Substitutions in a minibinder against a putative Helicobacter amidotransferase

The target is a putative amidotransferase from Helicobacter.

Target sequence: MNYIGITQRLIQHTAYNEIRECLAQDWGRFFACELKDFLPLPLSYEIDFSHYSPLLSGVILSGGNDLGVFCDDRLSQIRDNYEYTIIKHCIKHNIPLLGVCRGAQILAHFFDSTLKACGGHTQAHLVYSATSTFYVNSFHHYCITHLGADLIELVAAKRCDYSDRSLDSHQYSIEGFRHKSKAFFGIMWHIEREKGLENTEILDSYLEYVKKFKENKQ

Starting binder sequence: SEALARLIEEQAEFQDRQEARWRAEVRASGEGGEAALLADSPAYQAFLARVNALQRRRRRRWLREQARLQ

Structure prediction before any mutation:
Amino acid sequence: MNYIGITQRLIQHTAYNEIRECLAQDWGRFFACELKDFLPLPLSYEIDFSHYSPLLSGVILSGGNDLGVFCDDRLSQIRDNYEYTIIKHCIKHNIPLLGVCRGAQILAHFFDSTLKACGGHTQAHLVYSATSTFYVNSFHHYCITHLGADLIELVAAKRCDYSDRSLDSHQYSIEGFRHKSKAFFGIMWHIEREKGLENTEILDSYLEYVKKFKENKQ
Amino acid sequence: SEALARLIEEQAEFQDRQEARWRAEVRASGEGGEAALLADSPAYQAFLARVNALQRRRRRRWLREQARLQ
């Protein structure tokens, strides 16, 4: 059985005074259509990641809550801490890792990238890569403005012209990246949602490493 | 890499110039109005496909230049 671990959104359910972990059904559809050889394994923040790790061929850091470094939200901080543990473990064991939207932000932040609040990234917009220009969905309030030294830019947005004037018109938002040596990738759009697969080059690269890692576990 | 980041920026600037020209042509023609300028319109998708073809040729030239410098 081939599993990809996927992090979940945390929600405070006020009617029941409890914290719930949830995963958008878009992810189930995404795996059924695009990742047929794998099942998503939802990761609980209450279980040590080391218990999941032997079962996994790769990890996806999903979207959802804002980063805890930008807000004083306890649930966001719980996600941040656990996801840092995942990243450190994947570094040590060479486990392929993909960050999607919020997941890309936490991955970039872990590697010393700069993130800034941005407007206008809650509507679809153009992005640019070395191979093509294409349209992506966009549902984020923080943009990666500079990558840390260990990350390589793969996709950028030149204009945040749907954004407020707080973004410099001559600066880029990094919308896709990879680590220089680890199989770690980040995508700022939602591959699991409508218009998330207009370009699959980064996703395809991640999945190639997942298949290699699975073979080596044999 | 620094070279790859420069290529992406140059392609973004190229796209901007092509889009500005195309948008002006659409507005001057009067056909389709503002709806033709939407990302989902067939006209915009055709425009985007044309610019991507031009960028593929520019990218091939760039790759040859990088190989020559090595």

All structures and binding outcomes described here are computed predictions, not measurements.

Compared with the starting design, our first reference, the binder carrying Ala5 to Arg and Glu9 to Arg in helix 1 shows a gain in predicted affinity. Ala5 only grazes the target's Glu153, whereas both arginines form salt bridges with it, and position 9 stays against target Tyr172. Charge complementarity probably helps, though the two contributions cannot be separated. This variant becomes the reference.

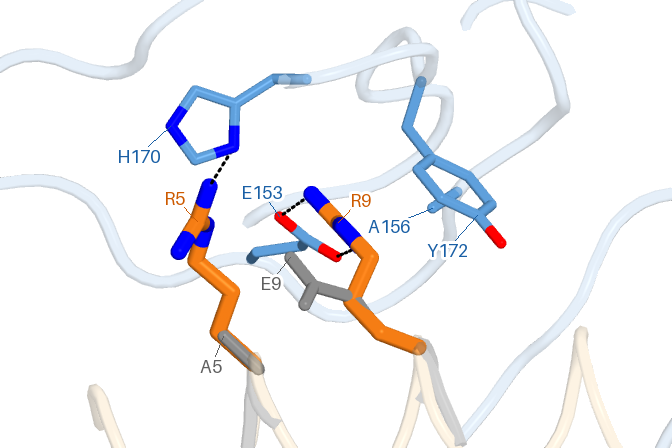
Ala5 to Arg and Glu9 to Arg near target Glu153 and Tyr172, with old side chains gray, new ones orange and target residues blue. Only one of the repeated predictions is pictured each time, with dashes for its possible hydrogen bonds; the text counts only contacts that most of the models share.

Changing Ala39 to Phe, in the binder's loop, is expected to leave binding about as strong. Either side chain rests against the target's Tyr135, so the ring finds no new partner. Ala39 stays in the reference.

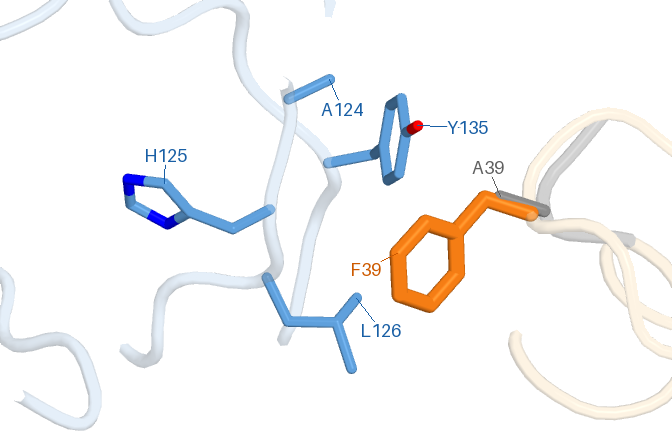
Ala39 to Phe, with target Leu126 and Tyr135.

With Leu4 to Asn in helix 1 and Ala39 to Pro in the loop, modelled binding appears enhanced. Asn4 settles against target Ile152, which Leu4 only brushes, and Pro39 keeps the contact with target Tyr135. Elsewhere, binder Gln11 meets target Tyr128 and Ser129, and binder Gln15 gains a hydrogen bond to target Thr133. Proline may stiffen the loop, but neither substitution can be credited alone. Both are carried forward.

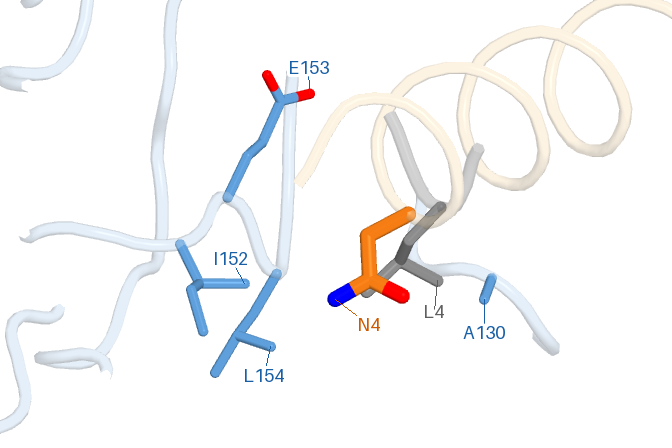
Leu4 to Asn, with target Ile152, Glu153 and Leu154.

In the screen, Asn52 to Gln and Gln55 to His, both in helix 2, are together predicted to weaken binding greatly. Gln52 keeps the hydrogen bond to the target's Thr133 backbone but leans on Thr133 instead of Ser132. His55 also meets Thr133, whereas Gln55 only skims target Ala130 and Thr131. Binder Gln11 loses target Ser129, and binder Gln15 its hydrogen bond, suggesting that added bulk disturbs the fit. The reference stands.

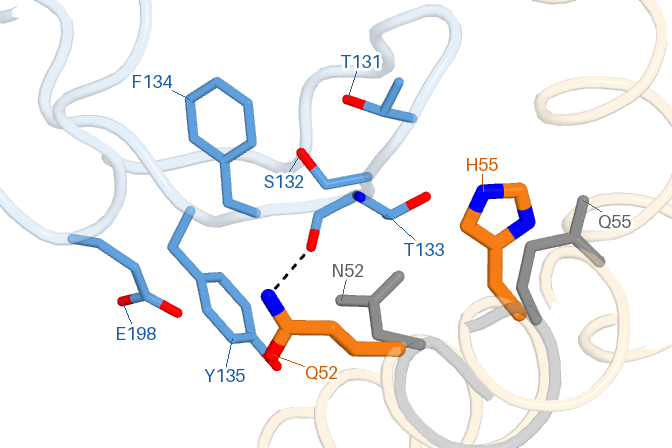
Asn52 to Gln and Gln55 to His near target Ser132 and Thr133, with the old binder laid onto the new pose.

The variant Gln45 to Lys, in helix 2, is classed as roughly preserving predicted affinity. Gln45 scarcely reaches target Tyr135, and the lysine makes no lasting contact with the target, so there seems little to gain or lose. Gln45 is retained.

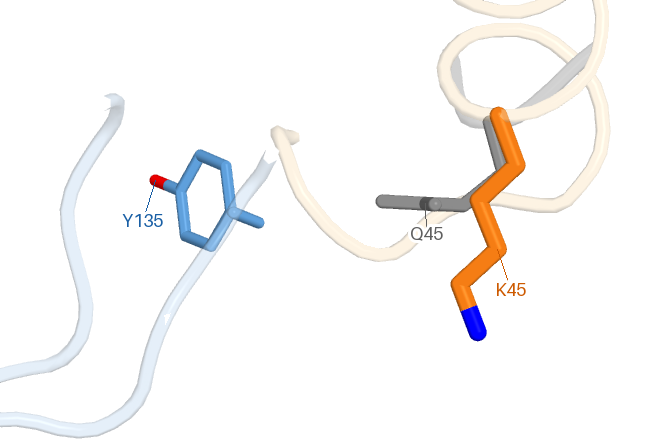
Gln45 to Lys, with target Tyr135.

Relative to the reference, the binder carrying Ile8 to Asn in helix 1 shows a large loss of predicted affinity. Ile8 nestles among the target's Tyr128, Ser129, Glu153 and Leu154. The variant cannot be placed reliably on the target, so its contacts are unknown, but a polar amide is probably a poor replacement for a branched hydrocarbon here. Ile8 stays.

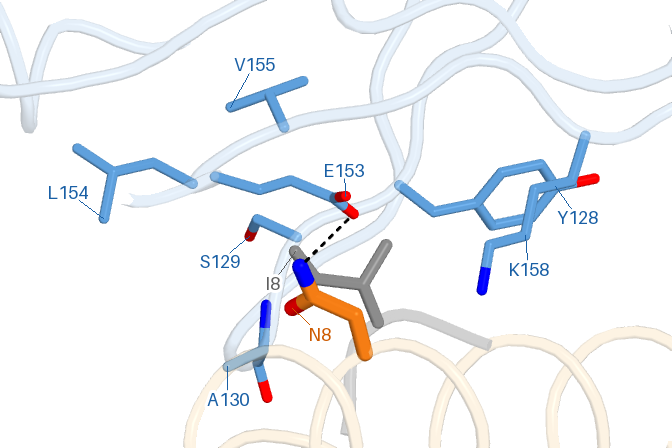
Ile8 to Asn, with target Tyr128, Ser129, Glu153 and Leu154.

Switching Gln11 to His in helix 1 is predicted to give an about equally good binder. Gln11 lies against target Tyr128, Ser129 and Ser132 and hydrogen-bonds to Thr133. His11 keeps that bond, adds one to the Ser129 backbone, and rests on Ser132 and Thr133. Binder Gln55 and Arg59 also pick up contacts with the target's loop. These additions bring no evident benefit, and the reference is unchanged.

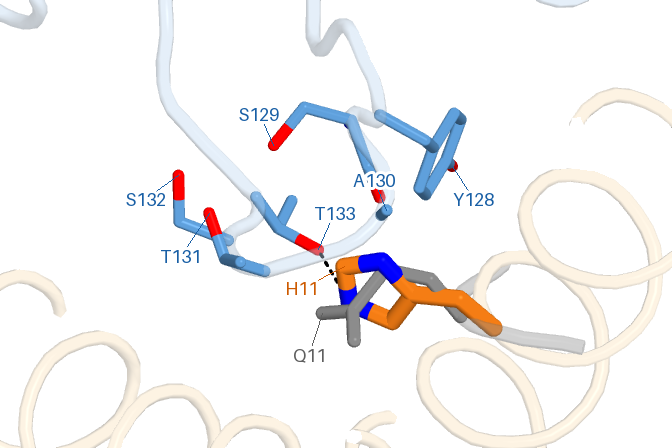
Gln11 to His, with target Tyr128, Ser129, Ser132 and Thr133.

In the presence of Ala12 to Met, in helix 1, computed binding appears essentially unaffected. Alanine sits against the target's Tyr128 and Tyr172, and methionine keeps both while reaching Ala156, Ala157 and Lys158. The cost of ordering a flexible side chain may offset the wider contact. The reference keeps Ala12.

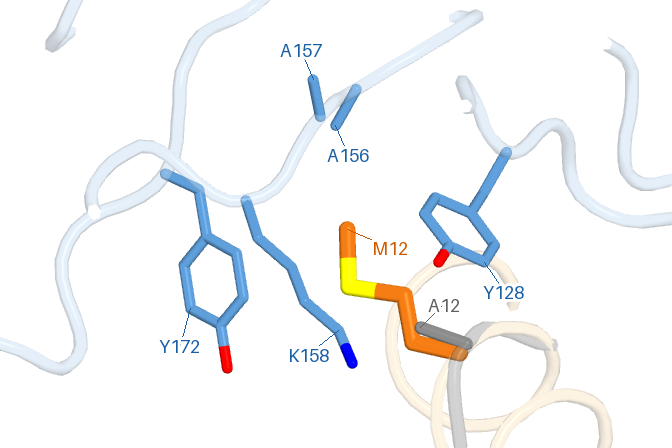
Ala12 to Met, with target Tyr128, Ala156, Lys158 and Tyr172.

Arg59 to Tyr, in helix 2, is predicted to strengthen binding. In the reference the arginine hardly reaches target Thr131, while the tyrosine lies against both Ala130 and Thr131, its flat ring plausibly covering this loop better. Binder Gln11 shifts from target Tyr128, Ser129 and Ser132 to Ala130, bonding to its backbone, and binder Tyr44 gains contact with target Tyr135. This variant is the new reference.

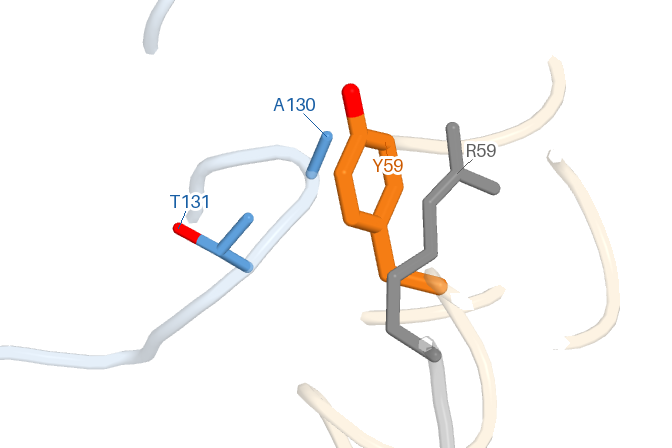
Arg59 to Tyr, with target Ala130 and Thr131.

The variant Gln15 to Phe, in helix 1, is classed as raising predicted affinity. Phenylalanine keeps the glutamine's contacts with target Tyr128 and Thr133 and extends to Leu126. These strand residues offer a largely nonpolar surface, which likely suits an aromatic ring better than an amide. Phe15 joins the reference.

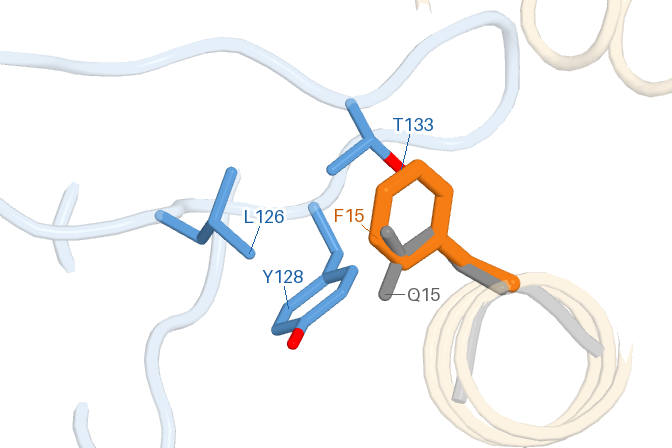
Gln15 to Phe, with target Leu126, Tyr128 and Thr133.

Against this reference, the binder carrying Ile8 to Tyr in helix 1 and Pro39 to Tyr in the loop shows a steep drop in predicted affinity. Tyr8 trades target Tyr128 for Ala130 and hydrogen-bonds to the backbone of target Glu153 and Leu154. Tyr39 keeps target Tyr135 and adds Ala124. Meanwhile, binder Arg9 loses its salt bridge to Glu153, and binder Gln11 no longer rests on Ala130. A ring at position 8 may displace its neighbours, although this variant does not isolate it. Neither substitution is kept.

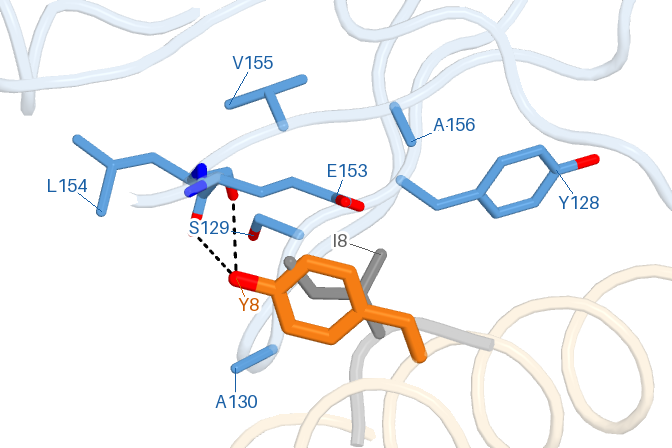
Ile8 to Tyr, with target Tyr128, Ala130, Glu153 and Leu154.

Introducing Asn52 to Thr and Tyr59 to Thr in helix 2 is expected to make a weaker binder. Thr52 still touches target Ser132 but lacks the hydrogen bond to the Thr133 backbone. Thr59 stays against target Thr131 and bonds to the Ala130 backbone, but no longer covers that residue. The shorter reach at either position could be responsible. The reference remains as it is.

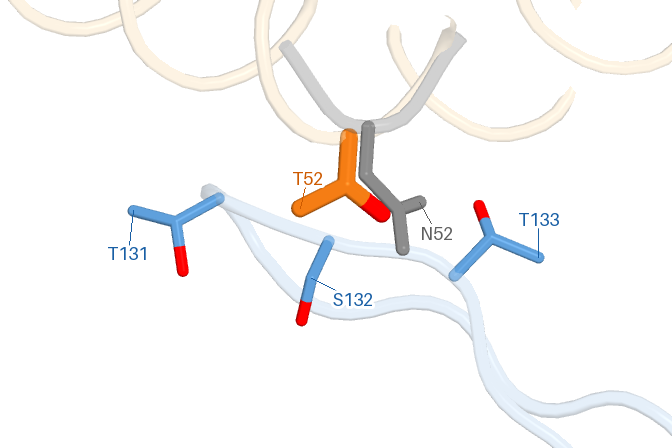
Asn52 to Thr, with target Thr131, Ser132 and Thr133.

With Asp40 to Leu in the loop, predicted binding appears little changed. Asp40 forms a salt bridge with target Lys195, which leucine merely brushes, and binder Arg5 gains close contact with target Glu153. The bridge may be worth little, as is common for charge pairs exposed to water. Asp40 is retained.

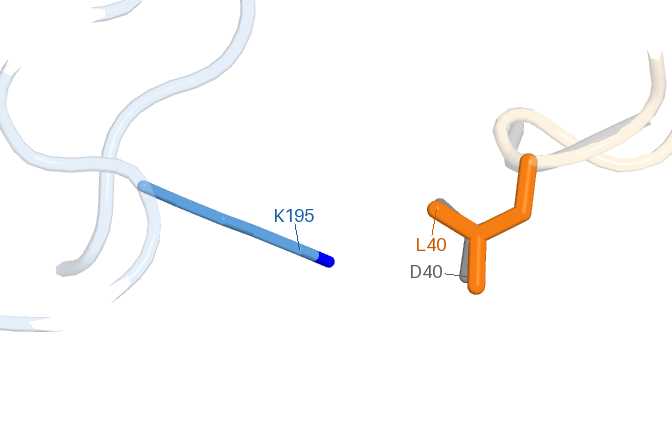
Asp40 to Leu, with target Lys195.

In the screen, Pro39 to Tyr in the loop with Gln55 to His in helix 2 is predicted to leave binding about the same. Tyr39 keeps target Tyr135, reaches Leu126, and hydrogen-bonds to the Tyr135 backbone and to target Glu198. His55 retains target Ser132 and a hydrogen bond to Thr133 and adds Thr131, but gives up the glutamine's bond to the Thr133 backbone. Binder Tyr44 loses Tyr135. Gains and losses may cancel, and neither substitution is adopted. Their tolerance here hints that Ile8 to Tyr and Asn52 to Gln drive the large losses in the earlier pairs, though it does not prove this.

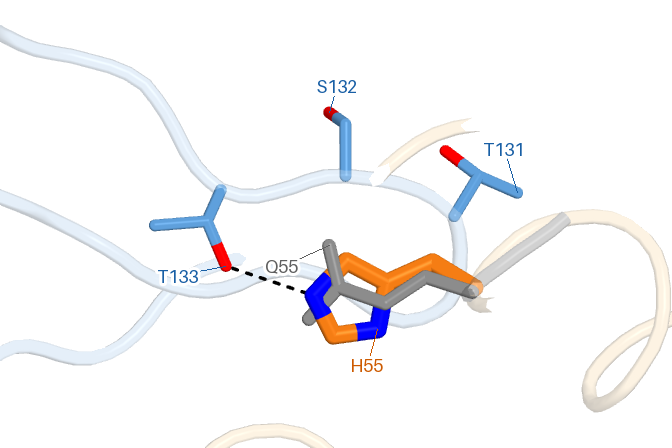
Gln55 to His, with target Thr131, Ser132 and Thr133.

The variant Ala12 to Phe, in helix 1, is classed as lowering predicted affinity. The ring keeps alanine's contacts with target Tyr128 and Tyr172 and adds Lys158, so contacts alone do not explain the loss. Since methionine is tolerated, the site may accept a flexible chain more readily than a rigid ring. Ala12 stays.

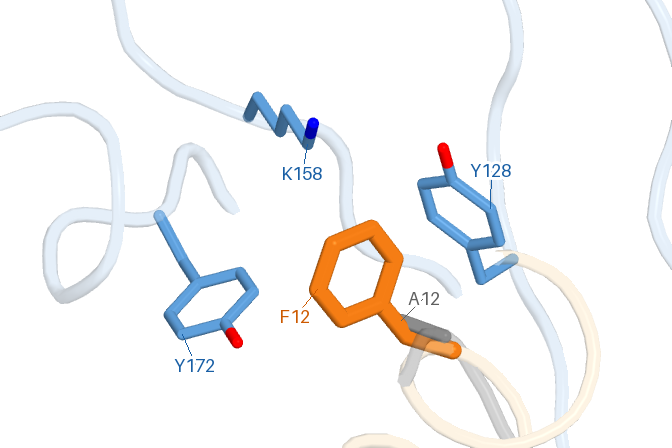
Ala12 to Phe, with target Tyr128, Lys158 and Tyr172.

The best design overall carries Leu4 to Asn, Ala5 to Arg, Glu9 to Arg, Gln15 to Phe, Ala39 to Pro and Arg59 to Tyr. It is predicted to bind far better than the starting design, and its interface is modelled with confidence.

Final binder sequence: SEANRRLIREQAEFFDRQEARWRAEVRASGEGGEAALLPDSPAYQAFLARVNALQRRRYRRWLREQARLQ

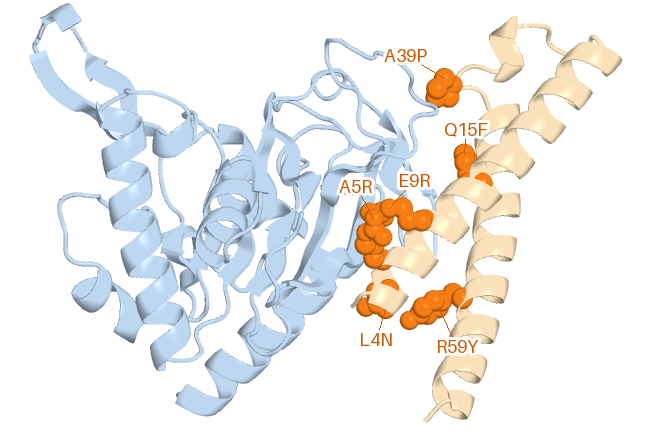
The final complex, with the target pale blue, the binder pale orange and side chains that differ from the start as orange spheres.

Against this target, the predictions favor a nonpolar face on binder helix 1 around target Tyr128: a branched aliphatic residue at position 8, a small or flexible one at 12, and an aromatic ring at 15. They also favor positive charge near target Glu153, supplied by Arg5 and Arg9 as a pair. On binder helix 2, they favor Asn52, which bonds to the target's Thr133 backbone, a hydrogen-bonding side chain at 55, and tyrosine at 59 over target Ala130 and Thr131. Binder Asn4 and Pro39 are favored together, while the other changes tried alone at 11, 39, 40 and 45 make little difference.

The predictions argue against asparagine at binder position 8 and phenylalanine at 12 and, less directly, against tyrosine at 8 or a side chain of different reach at 52. Extra contacts alone do not ensure a predicted gain, so a new side chain is best judged together with what its neighbours keep or lose.